The target is a jacalin-type lectin domain-containing protein from Canna indica: MASEGVMPQGPWGGNRGDVWDMGTANHISNIRIYHIDVVNGISITYDNGQTFNQGQTSDLQFKELKLSDGEYVNKISGRFQYKFNENVILTQLSLATNKGQNIATPDQAGNTFSLTSEAGHKVVGFFGVTNKPSIALAAIGVNVMAT
The starting binder is a nanobody: QVQLVESGGGLVQAGGSLRLSCAASGNTKTIPVVGWYRQTPGSQRELVATIPSFDEGNAGNTNYVDSVKGRFTISGDNAKNTVYLQMSSLKPEDTAVYYCNLKEIDFPSPKAKMYWGQGTQVTVSS

Both chains are numbered sequentially from their first residue as shown, so the nanobody numbers do not follow an antibody scheme. Jacalin-type lectins are best known as carbohydrate-binding proteins. Every complex described here is a computer model, and every outcome is a prediction drawn from such models, not a laboratory measurement.

The starting nanobody sat on a mixed surface. The target offered hydrophobic and aromatic residues (Pro8, Pro11, Val19, Trp20, Phe52, Phe127) with polar and acidic ones among them (Asn15, Asp18, Asp21, Gln50, Gln54, Asn143). The binder's CDR3 covered most of this. Its Lys103 formed a salt bridge with target Asp21 and a hydrogen bond to Asn143, Ile105 lay against Pro11, Val19 and Phe127, and Phe107 rested on Pro11, Gly14 and Asn15. Ala112 shared a backbone-to-backbone hydrogen bond with Gly10. From CDR1, Ile31 and Val33 met Val19, while framework residues such as Leu47, Asn61 and Asp66 held the edge around Phe52, Asp18 and Gln50. This nanobody was the first reference; any mutant that beat the reference replaced it.

The first mutant carried Ile31Val/Pro52Arg/Phe107Leu, and its predicted binding was greatly reduced, so the reference stayed. The old Ile31 had packed against target Val19, Pro52 had only grazed it, and Phe107 had covered Pro11, Gly14 and Asn15. The model found no dependable placement for the mutant, so there are no new contacts to compare. Leucine at 107 gives up an aromatic ring, which may have hurt, but three changes came together and none can be blamed alone.

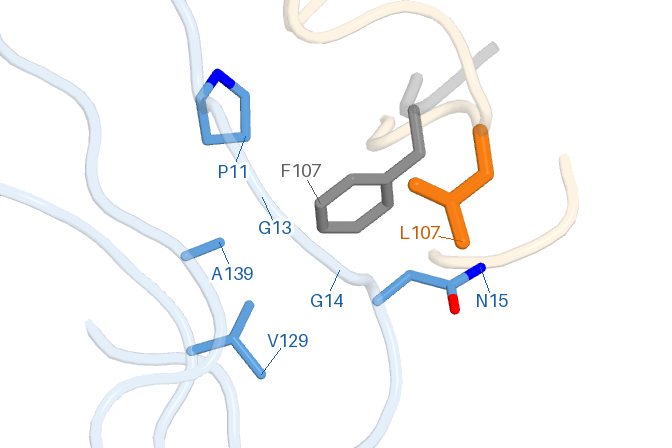
Phe107Leu in close-up, with the old side chain in gray, the new one in orange and target residues Pro11, Gly13, Gly14, Asn15, Val129 and Ala139 in blue. Here and below, any dashes link polar atoms that lie close in one sampled model; the text counts only contacts that most of the models share.

Next came Ile31Val/Ile105Phe, which came out ahead in the prediction. Both changes were carried forward. Val31 kept the contact with target Val19. Phe105 held on to Pro11, Val19 and Phe127 and added Val129, perhaps because the larger side chain covers more hydrophobic surface. Elsewhere, the binder's Phe107 gained Ala139 and its Pro110 gained Trp12. The two changes were not tested separately.

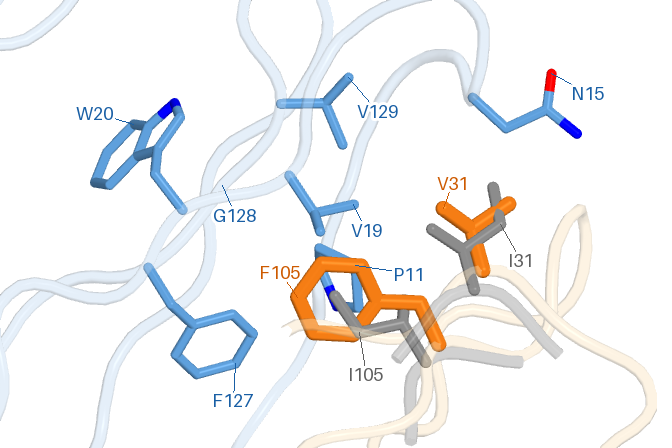
Ile105Phe and Ile31Val, drawn with target residues Pro11, Asn15, Val19, Trp20, Phe127, Gly128 and Val129.

The mutant Phe105Glu/Phe107Tyr/Ala112Leu was predicted to bind far more weakly than the new reference, which was kept. Phe105 had been surrounded by target Pro11, Val19, Phe127 and Val129, Phe107 had spanned Pro11 to Ala139, and Ala112 had touched Pro8 and Phe127. No reliable pose emerged for the mutant. A negative charge at 105 would suit those hydrophobic neighbours poorly, a likely part of the problem, though the other two changes remain possible causes.

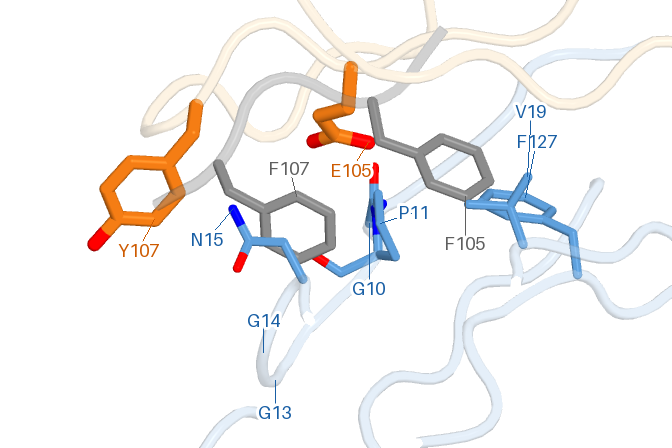
Phe107Tyr and Phe105Glu laid onto the earlier design's pose, near target residues Gly10, Pro11, Gly13, Gly14, Asn15, Val19 and Phe127.

With Lys103Arg/Phe107Leu/Ala112Leu, the modelled interaction became much weaker, and the reference did not change. Lys103 had paired with target Asp21, and arginine would keep the positive charge, so lost charge is not an obvious explanation. Leucine is bulkier than the alanine that sat against Pro8 and Phe127, and crowding there is one possibility. The mutant's placement was too uncertain to show which change mattered.

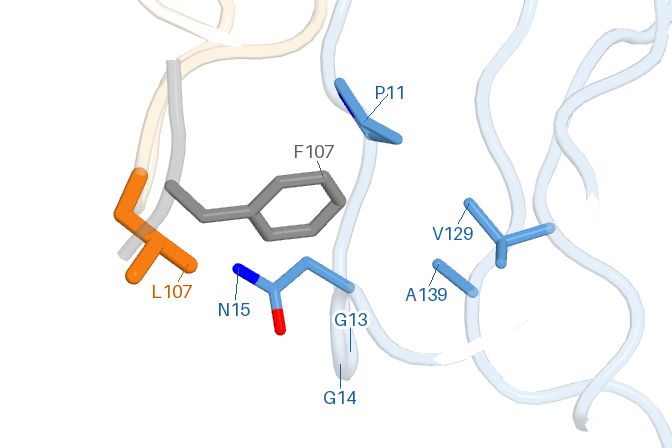
Phe107Leu laid onto the earlier design's pose, with target residues Pro11, Gly13, Gly14, Asn15, Val129 and Ala139.

Lys103Leu/Pro110Tyr fell far behind the reference in the prediction and was not kept. Leucine cannot form the salt bridge that Lys103 made with target Asp21, which may have cost something. Pro110, for its part, had rested on Gly10 and Trp12. Since the model did not settle on an interface, this pair alone cannot say which replacement did the damage.

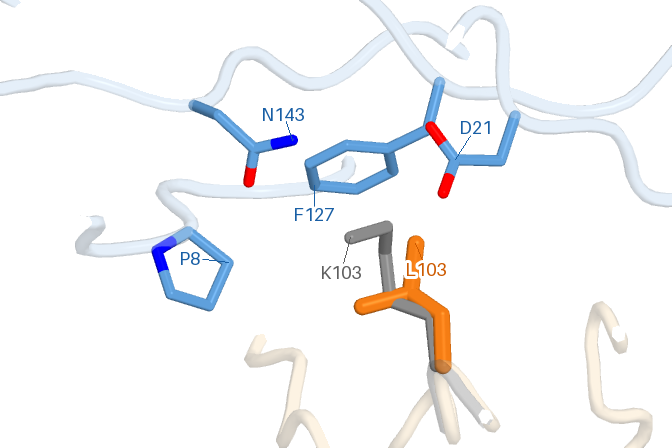
Lys103Leu in close-up, beside target residues Pro8, Asp21, Phe127 and Asn143.

For Lys103Asp/Phe107Ile/Pro110Ala, predicted binding was again greatly reduced, leaving the reference in place. Here the charge at 103 was reversed: where lysine had attracted target Asp21, a second aspartate would be expected to repel it. Phe107 and Pro110 also gave way to smaller side chains, however, and the mutant had no trustworthy pose, so the blame stays shared.

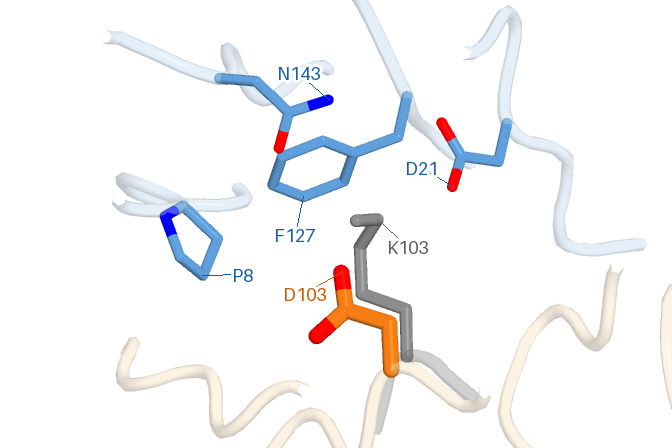
Lys103Asp laid onto the earlier design's pose, with target residues Pro8, Asp21, Phe127 and Asn143.

Pro110Tyr was then tried by itself, and this mutant was predicted to bind more tightly, becoming the reference. Pro110 had touched target Gly10 and Trp12. Tyr110 kept Trp12, gave up Gly10, and reached Pro11 and Phe80. A broad aromatic ring plausibly suits that cluster better than a compact proline. As a single change, it can take the credit for the gain.

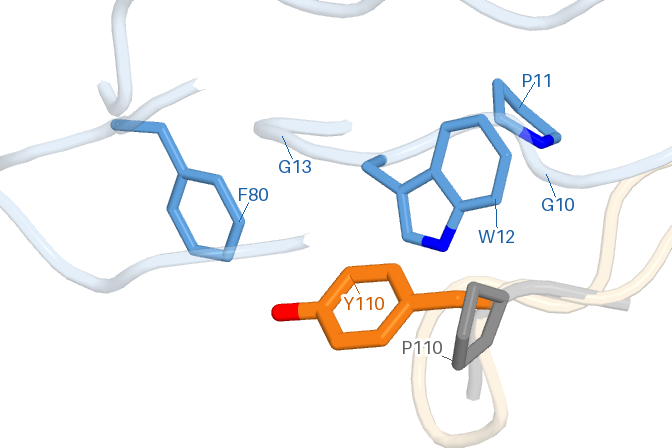
Pro110Tyr, with target residues Gly10, Pro11, Trp12, Gly13 and Phe80.

Phe105Tyr/Phe107Leu/Tyr110Phe left the modelled interaction much weaker, and the reference held. The changes at 105 and 110 each add or remove only a hydroxyl group, while the one at 107 removes the ring that had met target Pro11, Gly13, Gly14, Asn15, Val129 and Ala139. That makes Leu107 a reasonable suspect but no more, because the model gave no clear interface for the trio.

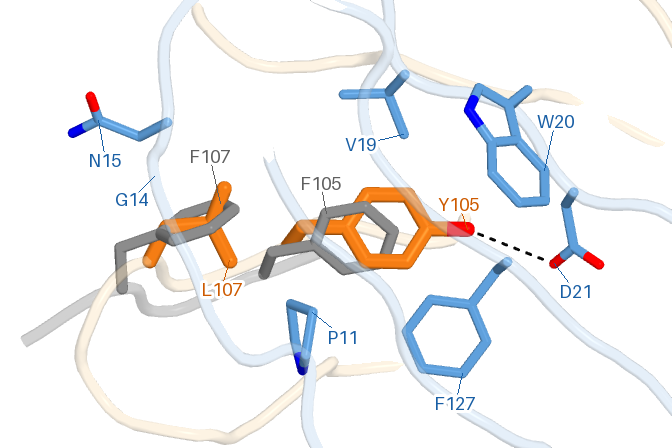
Phe107Leu and Phe105Tyr, shown with target residues Pro11, Gly14, Asn15, Val19, Trp20, Asp21 and Phe127.

The single change Met114Tyr came out far behind in the prediction, so Met114 remained in the reference. Yet this mutant did have contacts to read. Met114 had packed on target Val6 and Pro8; Tyr114 kept Pro8, lost Val6, and gained both packing and a hydrogen bond at Asn143. The binder's Lys103 lost its own hydrogen bond to Asn143, while Tyr37 gained one to Asp21. Two polar side chains may have competed for Asn143, but the contacts do not fully explain so large a drop.

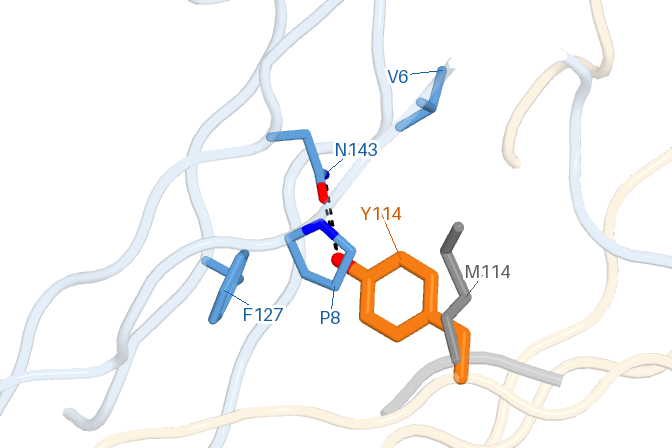
Met114Tyr, drawn with target residues Val6, Pro8, Phe127 and Asn143.

Pro32Asp/Tyr110Leu/Ala112Pro was predicted to bind much more weakly, and nothing was carried forward. Pro32 had barely met target Val19, whereas Tyr110 had lain on Pro11, Trp12 and Phe80, and Ala112 had bonded through its backbone to Gly10. Leucine at 110 would lose the aromatic ring, one plausible cost among three untested separately. The predicted placement was not dependable.

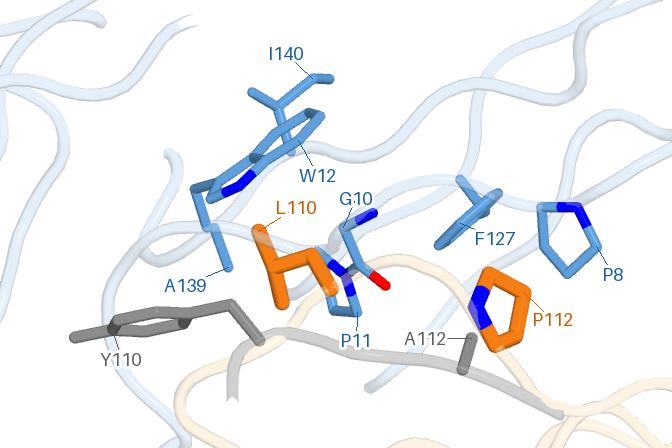
Tyr110Leu and Ala112Pro laid onto the earlier design's pose, around target residues Pro8, Gly10, Pro11, Trp12, Phe127, Ala139 and Ile140.

In the case of Val31Thr/Lys103Ala/Tyr110Phe, predicted binding dropped heavily and the reference survived. Alanine is small and uncharged, so it could not replace the salt bridge from Lys103 to target Asp21, which probably counted against it. Val31 had made only marginal contact with Val19, and Tyr110Phe removes just a hydroxyl. Still, without a settled pose, the three effects cannot be separated.

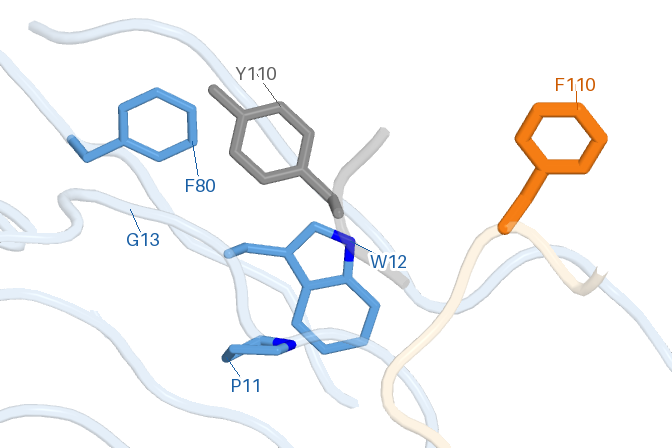
Tyr110Phe laid onto the earlier design's pose, near target residues Pro11, Trp12, Gly13 and Phe80.

Val31Thr/Phe105Met/Lys111Ser gave improved predicted binding, and all three changes entered the reference. Met105 kept the contacts Phe105 had made with target Pro11, Val19 and Phe127, consistent with its being hydrophobic too. Thr31 now packed on Val19, which Val31 had hardly met. Ser111, like Lys111 before it, stayed at the margin near Gly10 and Pro11. The gain belongs to the set, not to any one member.

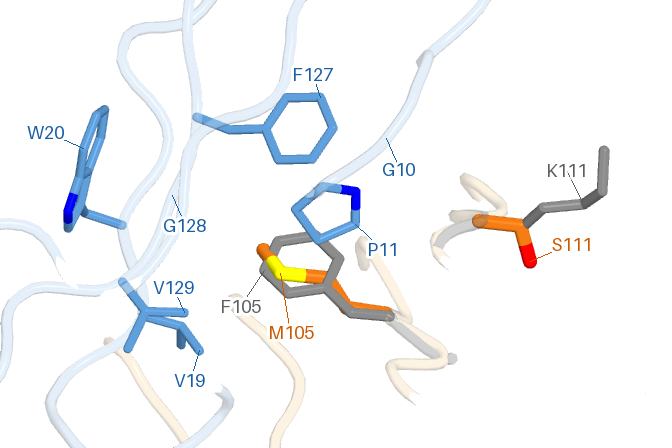
Phe105Met and Lys111Ser, with target residues Gly10, Pro11, Val19, Trp20, Phe127, Gly128 and Val129.

The mutant Thr30Ser left predicted binding essentially unchanged, and the reference kept Thr30. Neither side chain had a lasting contact with the target, and both are small and polar, so a flat result is unsurprising. Two contacts elsewhere disappeared, the binder's Thr31 on target Val19 and a hydrogen bond from Arg45 to Ser3, without visible effect on the prediction.

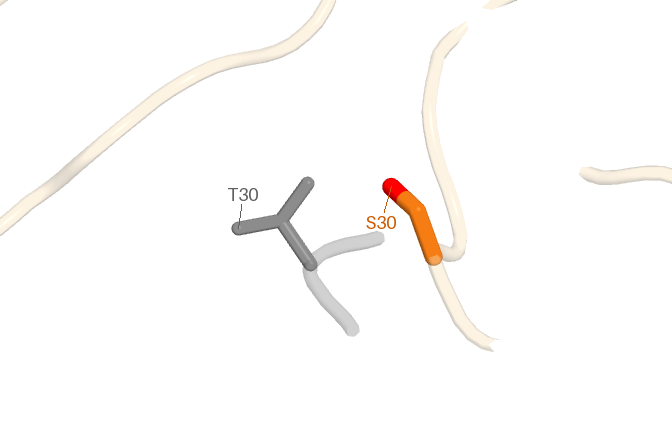
Thr30Ser in close-up, where no target residue lies near enough to be drawn.

Pro32Phe/Lys103Leu/Met114Tyr was predicted to bind more tightly than the reference, and all three changes were kept. Leu103 still packed on target Asp21 and Phe127 but gave up the lysine's salt bridge and its hydrogen bond to Asn143. Tyr114 packed on Pro8, Asp21 and Asn143 and hydrogen-bonded to the last two. With no lysine competing, the tyrosine may have been better able to serve these polar residues, which would fit its poor showing alone. Phe32 still only brushed Val19. Tyr37 gained a hydrogen bond to Asp21, while a few contacts from Thr31, Val33 and Arg45 were lost. The credit is shared.

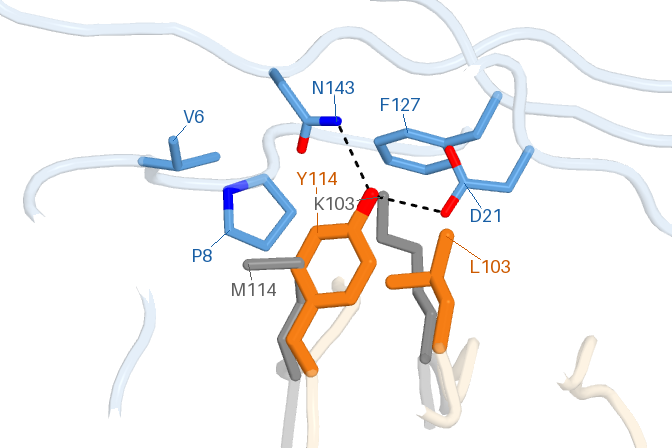
Met114Tyr and Lys103Leu, beside target residues Val6, Pro8, Asp21, Phe127 and Asn143.

Phe32Tyr/Ser111Lys/Ala112Leu then fell far behind in the prediction, and the reference stood. Positions 32 and 111 had been peripheral, and lysine at 111 had been present in earlier references. Ala112 was more involved, touching target Pro8 and Phe127 and sharing the backbone bond with Gly10. Leucine's extra bulk there is the likelier difficulty, though unproven, as no firm pose was obtained.

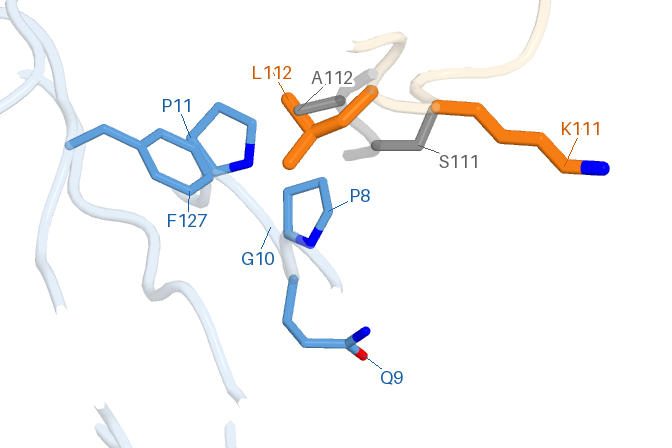
Ala112Leu and Ser111Lys laid onto the earlier design's pose, with target residues Pro8, Gln9, Gly10, Pro11 and Phe127.

Val33Phe/Ser111Met had much reduced predicted binding and was set aside. Val33 had packed on target Val19 and Trp20, and a phenylalanine may simply be too large for that spot. Ser111 had little contact to lose. The model was unsure where the mutant would sit, so neither change is isolated.

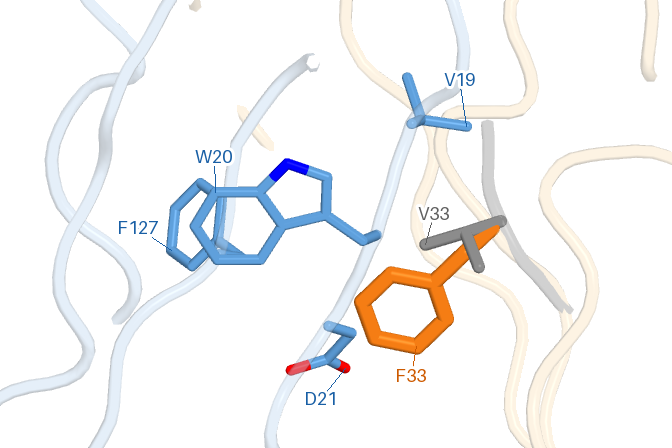
Val33Phe laid onto the earlier design's pose, near target residues Val19, Trp20, Asp21 and Phe127.

With Val33Tyr/Leu103Gln/Tyr114Trp, the modelled interaction was far weaker, and the reference stayed. The binder took up a different pose. Tyr33 kept target Val19 but lost Trp20. Gln103 left Asp21 and Phe127, grazing only Pro11; its polarity may suit Phe127 less well than leucine did. Trp114 held Pro8, added Pro11 and Phe127, and its side chain hydrogen-bonded to the backbone of Gly10, but its links to Asp21 and Asn143 were gone. The three effects remain entangled.

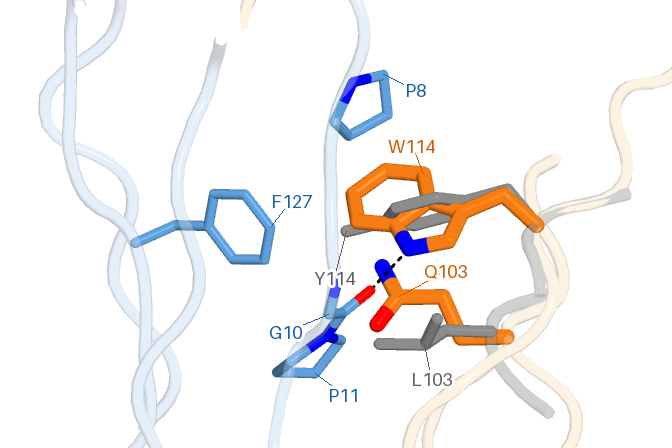
Tyr114Trp and Leu103Gln, with the old binder laid onto the new pose and target residues Pro8, Gly10, Pro11 and Phe127.

Phe107Ile, a single change, was predicted to bind far more weakly, so Phe107 was retained. Phe107 had reached target Pro11, Gly13, Gly14, Asn15, Val129 and Ala139; Ile107 kept no steady contact with the target at all. The whole pose shifted, and Val33, Pro52 and Val65 each lost a contact as well. Isoleucine is hydrophobic but smaller and not aromatic, so the ring itself seems to matter.

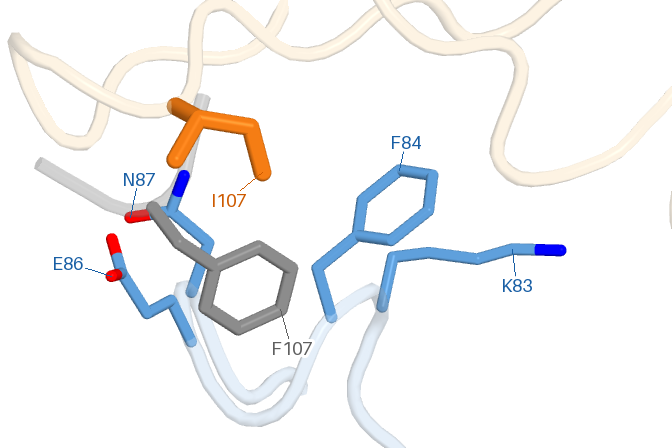
Phe107Ile, with the old binder laid onto the new pose and target residues Lys83, Phe84, Glu86 and Asn87.

The overall best was therefore the reference set by Pro32Phe/Lys103Leu/Met114Tyr, which also carries the earlier accepted changes: QVQLVESGGGLVQAGGSLRLSCAASGNTKTTFVVGWYRQTPGSQRELVATIPSFDEGNAGNTNYVDSVKGRFTISGDNAKNTVYLQMSSLKPEDTAVYYCNLLEMDFPSYSAKYYWGQGTQVTVSS

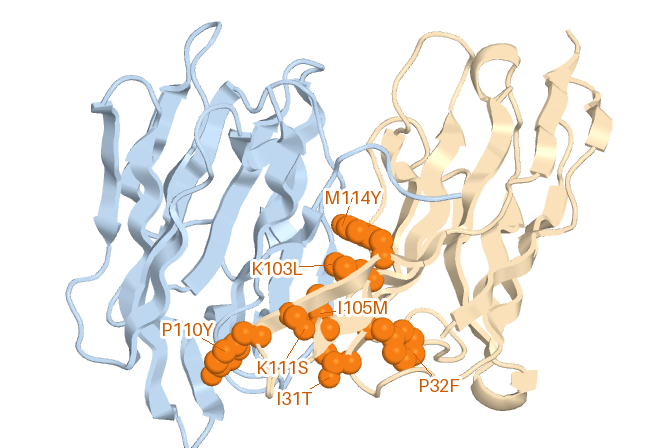
The whole final complex, with the target in pale blue, the binder in pale orange and the side chains that differ from the start as orange spheres.

It was predicted to bind far more tightly than the starting nanobody. Relative to that start it has Ile31Thr, Pro32Phe, Lys103Leu, Ile105Met, Pro110Tyr, Lys111Ser and Met114Tyr.

What, then, does this target want? The predictions favor a CDR3 that is mostly hydrophobic and aromatic, with polar groups placed where the target can answer them. Position 107 is the clearest case: keep phenylalanine against target Pro11, Asn15, Val129 and Ala139. Isoleucine failed there by itself, and leucine and tyrosine appeared only in losing combinations. At 110, tyrosine is favored over proline for Pro11, Trp12 and Phe80, a gain shown in isolation.

Position 105, facing Pro11, Val19 and Phe127, calls for an uncharged hydrophobic side chain; phenylalanine and methionine both featured in improved designs, and glutamate in a losing one. At 112, keep the small alanine beside Pro8 and Phe127, since leucine and proline appeared only in mutants that fell far behind, though always with other changes. Valine at 33 is likewise the safer choice against Val19 and Trp20.

Positions 103 and 114 should be designed together around Asp21 and Asn143. Lysine with methionine served the earlier references, and leucine with tyrosine served the best one, while tyrosine beside lysine did poorly. Avoid a negative charge at 103, facing Asp21. Positions 30 and 111 touch little and offer less to gain. The framework contacts from Leu47, Asn61, Val65 and Asp66 to the region around Asp18, Gln50, Phe52 and Gln54 were never varied, so the sensible course is to preserve them, without claiming to know what each is worth.